Researcher: The target is a bacterial PIN domain-containing protein.

Target sequence: MTLIFDAGAFVAAERGDRQVMALLKAELLAGRTPVTHGGVVGQIWRGGQGRQAPVARLLDGVEVVPLDDELGRHAGVLLKHTGGRDVIDAAVVLLARDGDTILTSDPGDLTALAAEADIHLDLVTV

Starting binder: SLEEFIKELKEEMKELKELEKRKKEVEEKMGEGDVELKEEDEMLVRMIWDLILDMLAILKAIRRAMQ

Modelled complex:
């Protein structure tokens, strides 16, 4: 089971969200590394100065999957079927397998994408 | 070792849970739903958070070295 972060999840972690803290502890206990992709990093990273030190530290402990050609193409196909336009959200859903958890600030944006991809995942709202 | 560090994290999280219980008890007594943590307690939460972040980075580095 993999814990997957969208941009909102990183924002919640930055503010010290207790639910995020508990989930990260559970990942440590299981010996698992949380996952995100490069597009999400692009949504949250602004150079690493000052206020971004917590985000930088968290990113050191998260596996960042490349948003490469293969993932980009799969995201594009998913968007065609849902009528959506957010490649970053589509790629987040495509990181998941059945039984995985996505931490998100807006699960409504991901519901249609997950349904179209036929992935049975938990959307945990932060 | 990673196992020893995770054990320390569990112990630190136990302290955080005890703090949260005390916060709830105060809120019930006073009838307030949102009592802020004391300065000492905020420092404990930050310490636990820092520990979690450091351990995640170590775990990731270990996993990559084992690939």

All structures here, and all verdicts on whether a substitution strengthens, weakens or maintains binding, are computed rather than measured.

The first candidate combines I6E, E20R and L56F. Binder Ile6 touches target Leu29, Glu20 grazes target Arg18, and Leu56 sits against target Leu24, Leu28, Pro34 and Gly61. How does it fare?

Modeller: It ranks far worse, with no reliable bound arrangement. Phenylalanine may crowd the site, or glutamate may spoil a nonpolar contact, but the effects cannot be separated.

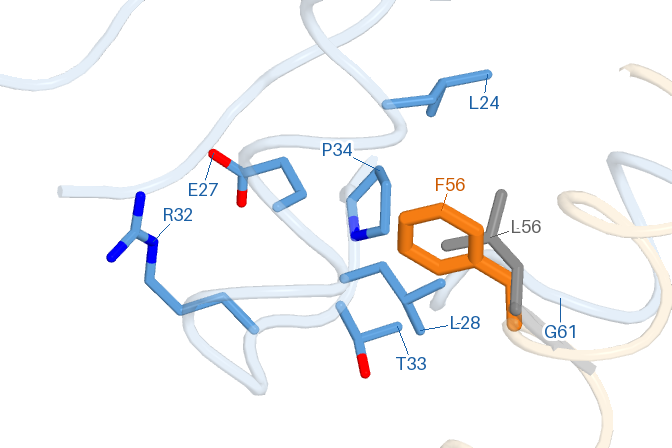
L56F is shown near target Leu24, Leu28 and Pro34, with the old side chain gray, the new one orange and target residues blue. Here and below, any dashes link polar atoms that lie close in one sampled model; the text goes by what most predictions agree on, which may be fewer bonds.

Researcher: What about A57L? Ala57, on the binder's second helix, rests against target Asp60.

Modeller: The calculation strongly disfavors it and finds no convincing complex. There is probably too little room for leucine.

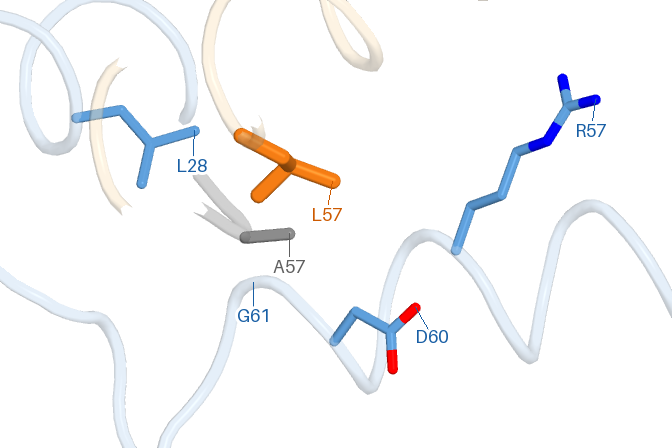
A57L is shown near target Asp60 and Gly61.

Researcher: D50M replaces an aspartate that meets target Arg57 through packing, a salt bridge and a backbone hydrogen bond.

Modeller: The ranking is about unchanged, so the starting binder stays. Methionine still lies against that arginine, perhaps offsetting the lost polar bonds with nonpolar contact.

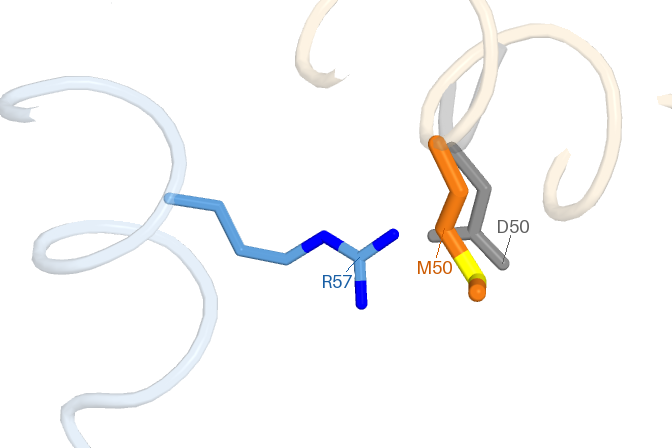
D50M is shown beside target Arg57.

Researcher: And L59F? Binder Leu59 touches target Leu28, Gly31 and Arg32.

Modeller: It is predicted to bind much more tightly and becomes the working design. The ring contacts only target Gly31, which hardly explains the gain. Elsewhere, binder Asp41 pairs with target Arg18 and binder Ile48 reaches target Met21, so the binder may settle differently.

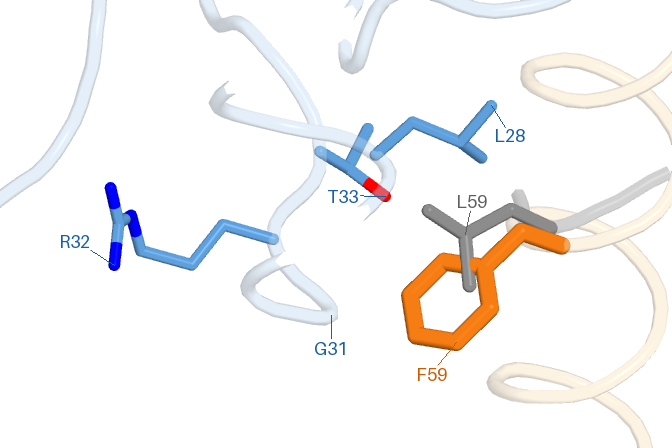
L59F is shown with target Leu28, Gly31 and Arg32.

Researcher: Take W49N, A57G and I58V. Binder Trp49 covers target Ala13, Gly16, Val20, Met21 and Leu24, Ala57 meets target Asp60, and Ile58 has no lasting contact.

Modeller: This ranks far lower. Asparagine retains only target Met21, and glycine merely brushes target Asp60 and Gly61. Lost packing could contribute, as could the poor helix-forming tendencies of glycine and valine.

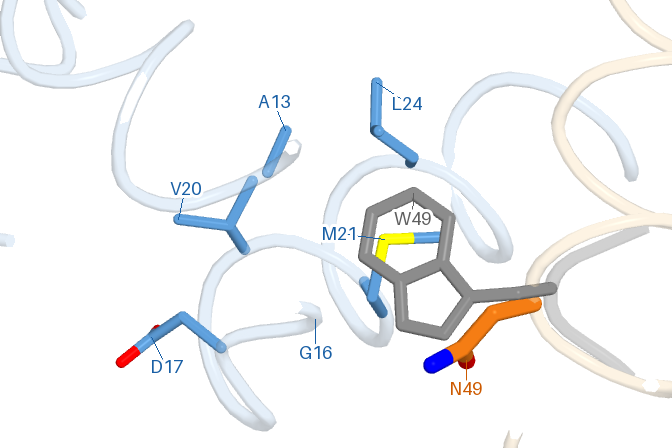
W49N is shown with target Val20, Met21 and Leu24.

Researcher: L16V changes a leucine in the binder's first helix that only skims target Lys25.

Modeller: Predicted binding is much weaker, and no dependable complex emerges. So faint a contact does not explain this; valine may destabilize the binder's own helices.

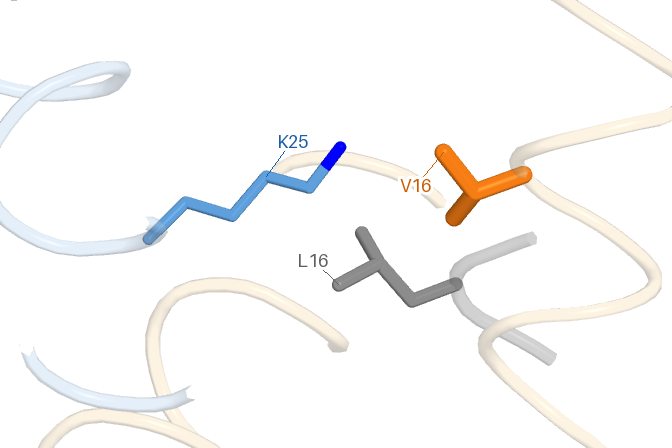
L16V is overlaid on the earlier design's pose near target Lys25.

Researcher: How about E27K, V45T and L53I? Binder Glu27 and Val45 graze target Arg18, the valine also skims target Met21, and Leu53 lies against target Arg57 and Leu58.

Modeller: The candidate ranks worse. Threonine and isoleucine keep those contacts, but lysine puts positive charge near target Arg18, whose salt bridge to binder Asp41 disappears. Repulsion is a plausible contributor.

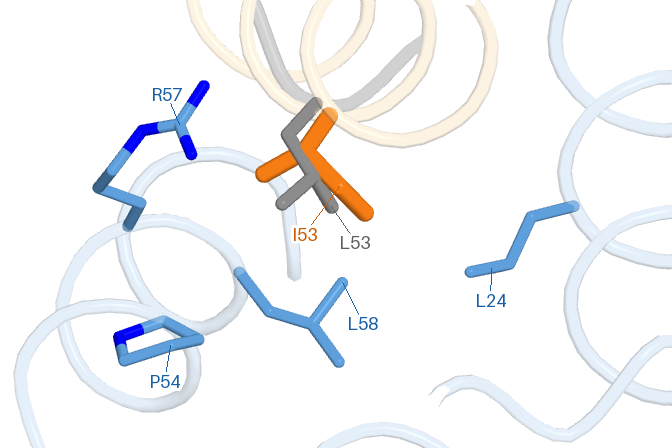
L53I is shown with target Arg57 and Leu58.

Researcher: Consider L16D, M55I and R64Y. Binder Leu16 skims target Lys25, Met55 touches target Leu28, and Arg64 forms a salt bridge with target Glu63.

Modeller: It is heavily disfavored by the calculation, with no trustworthy placement. Tyrosine cannot keep the salt bridge, and position 16 already looks sensitive, but the blame cannot be assigned.

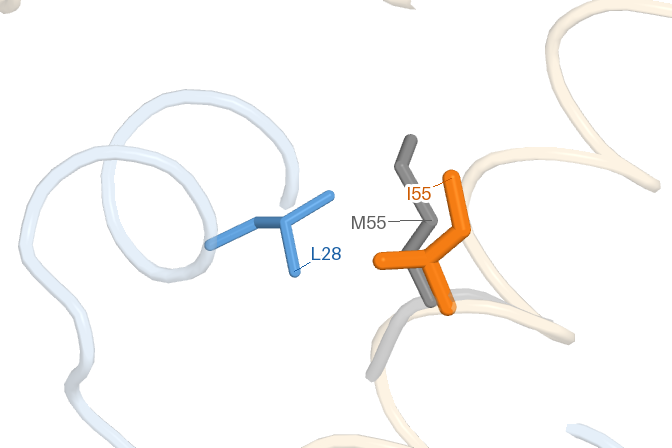
M55I is shown beside target Leu28.

Researcher: What does A61K do? Binder Ala61 makes no persistent target contact.

Modeller: It ranks about level and is not kept. Lysine finds no partner either, which probably explains the tolerance.

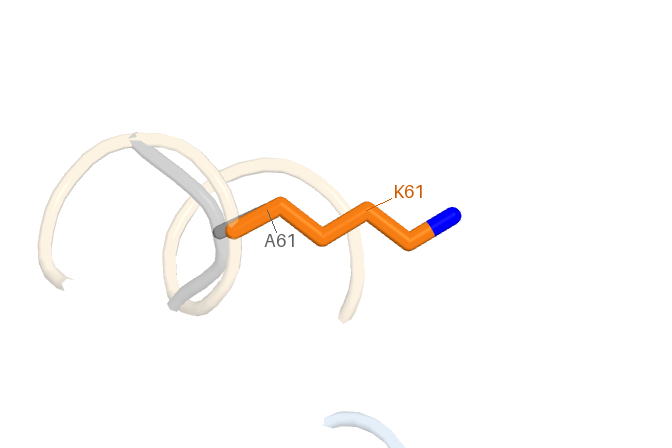
A61K is shown with no target residue close enough to draw.

Researcher: D54F replaces the binder aspartate at position 54, which forms a salt bridge with target Arg57.

Modeller: That ranks far worse, leaving the binding geometry uncertain. The charge pair may matter more here than at binder position 50, or the ring may not fit.

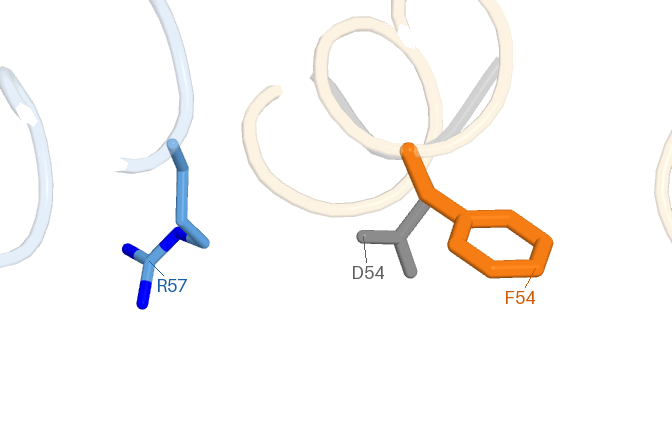
D54F is shown beside target Arg57.

Researcher: And R63K? In the working design, Arg63 only brushes target Gly31, Arg32 and Thr33.

Modeller: The rank scarcely moves, and arginine stays. Lysine hydrogen-bonds to target Thr33, apparently without much net benefit.

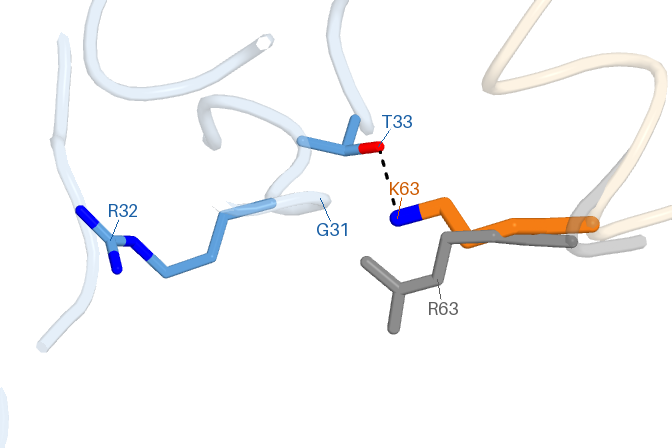
R63K is shown with target Gly31, Arg32 and Thr33.

Researcher: Next are M13I, K23M and A57L. Binder Met13 touches target Leu28 and Leu29, Lys23 lies near the similarly charged target Arg18, and Ala57 meets target Asp60.

Modeller: The candidate is predicted to bind much more weakly and has no clear placement. A57L is strongly disfavored alone, so it may suffice here, whatever relief comes from removing the repulsion.

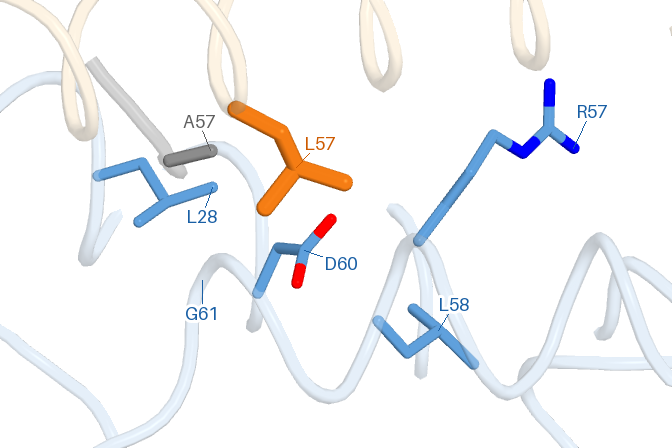
A57L is shown among target Arg57, Asp60 and Gly61.

Researcher: What of E20Y, E27A and F59D? Binder Glu20 now forms a salt bridge with target Lys25, Glu27 grazes target Arg18, and Phe59 rests on target Gly31.

Modeller: Together they rank far lower, without a credible complex. Losing the salt bridge and putting charge at a packing position could both hurt.

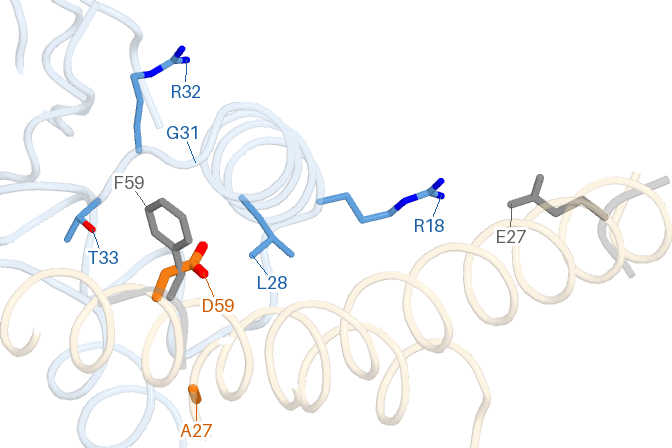
F59D and E27A are shown with target Arg18, Gly31 and Arg32.

Researcher: Another candidate carries L9F, E12K and W49N. Binder Leu9 and Glu12 currently have no stable contacts, while Trp49 covers its patch around target Val20, Met21 and Leu24.

Modeller: It ranks better and becomes the working design. Binder Phe9 reaches target Leu28, Lys12 stays free, and Asn49 touches only target Met21, which binder Leu53 now also meets. The added nonpolar packing may help, though no substitution is isolated. Tryptophan appears dispensable here, suggesting that the earlier W49N candidate suffers from its other substitutions or lacks this compensation.

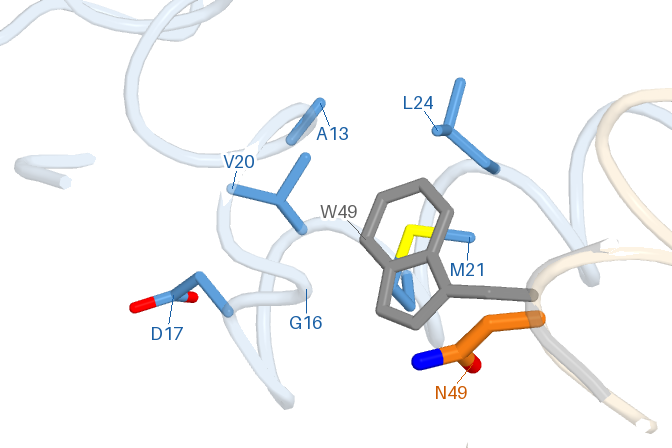
W49N is shown near target Gly16, Val20 and Met21.

Researcher: How do E20Y, I52E and F59R fare? Binder Glu20 pairs with target Lys25, Ile52 contacts target Met21, Leu24 and Lys25, and Phe59 touches target Gly31 and Arg32.

Modeller: The calculation disfavors them. Tyrosine leans on target Lys25 without a salt bridge, glutamate meets target Lys25 and Leu28, and arginine hydrogen-bonds to the backbone of target Gly31. One likely cost is exchanging isoleucine's hydrophobic packing for a charge beside nonpolar surface.

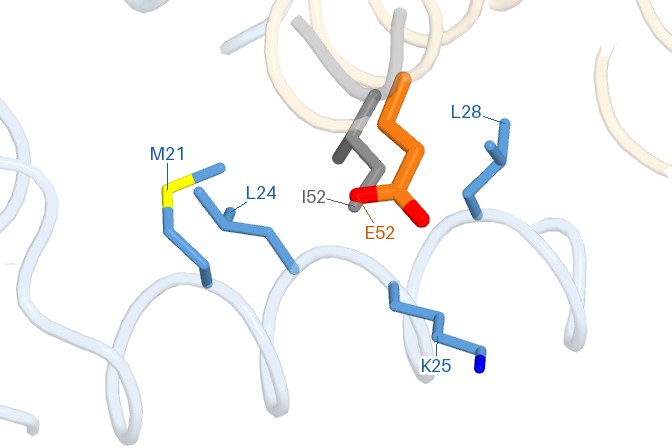
I52E is shown with target Met21, Leu24, Lys25 and Leu28.

Researcher: What about D50M, L53I and F59L? Binder Asp50 still bonds to target Arg57, Leu53 touches target Met21 and Leu58, and Phe59 meets target Gly31 and Arg32.

Modeller: This combination ranks higher and is the new working design. Binder Met50 lies against target Arg57, Ile53 adds that arginine to its contacts, and the restored Leu59 regains target Leu28. Binder Arg63 also bonds to the backbone of target Gly31. Broader packing may explain the gain, but context seems important: in earlier backgrounds, D50M is neutral and phenylalanine far outranks leucine.

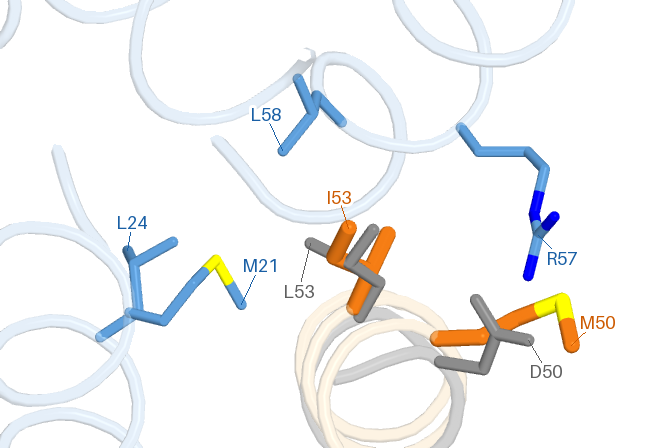
L53I and D50M are shown with target Met21, Arg57 and Leu58.

Researcher: What does R63K do here, where binder Arg63 hydrogen-bonds to target Thr33 and the backbone of target Gly31?

Modeller: It ranks about the same and is not adopted. Lysine makes both bonds, so either long, positive side chain seems adequate.

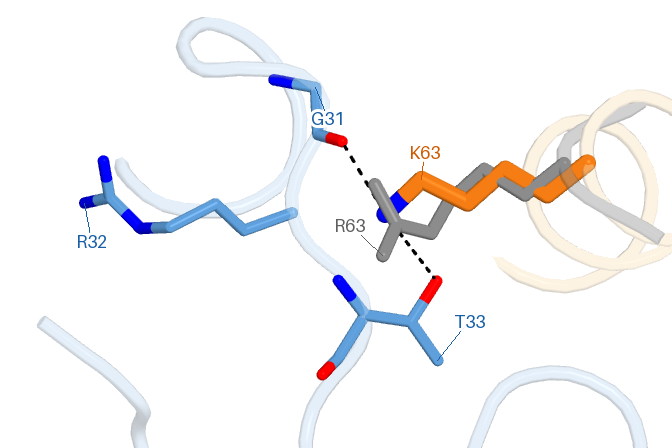
R63K is shown beside target Gly31 and Thr33.

Researcher: And K60N? Binder Lys60 lies against target Thr33, Gly61 and Val62, and hydrogen-bonds to the backbone of target Leu59 and Val62.

Modeller: Predicted binding is essentially unchanged, so lysine stays. Asparagine touches target Thr33 and Gly61 and bonds to the backbone of target Asp60 and Val62. Hydrogen bonding probably matters more than charge here.

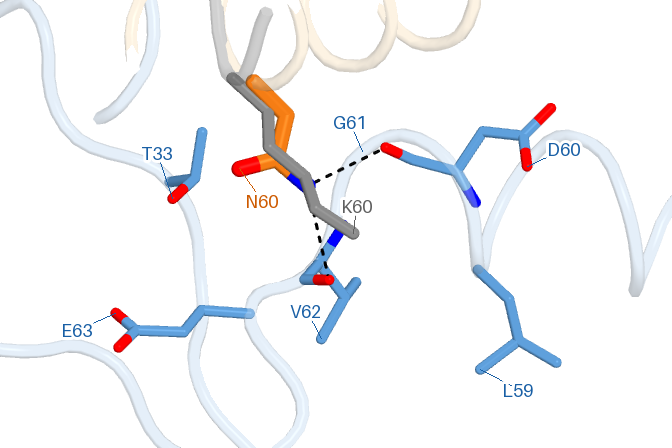
K60N is shown with target Thr33, Asp60, Gly61 and Val62.

Researcher: Which design is best overall?

Modeller: The working design, which ranks far better than the start and has a confidently predicted interface. It carries L9F, E12K, W49N, D50M and L53I, with position 59 back to leucine.

Final sequence: SLEEFIKEFKEKMKELKELEKRKKEVEEKMGEGDVELKEEDEMLVRMINMLIIDMLAILKAIRRAMQ

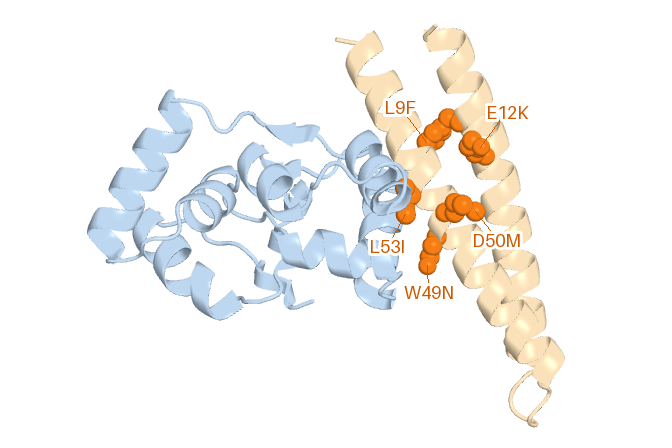
The final complex is shown with the target pale blue, the binder pale orange and side chains that differ from the start as orange spheres.

Researcher: What does this target want from a binder?

Modeller: The predictions favor hydrophobic coverage of target Met21, Leu24, Leu28, Leu29 and Leu58. The binder's second helix supplies most of it through Ile52, Ile53, Met55, Leu56 and Leu59, with Phe9 and Met13 joining from the first. Phenylalanine can also suit position 59, depending on the other substitutions.

Around that core, they favor polar partners: binder Asp54 for target Arg57 and, less certainly, binder Glu20 for target Lys25 and binder Arg64 for target Glu63. Binder positions 60 and 63 suit hydrogen-bond donors, 50 accepts aspartate or methionine, and 49 need not be aromatic.

The calculations argue against enlarging binder Ala57 to leucine, shortening Leu16 to valine or replacing Asp54 with phenylalanine. Combined substitutions also suggest avoiding charge at binder positions 52 and 59, and extra positive charge near target Arg18.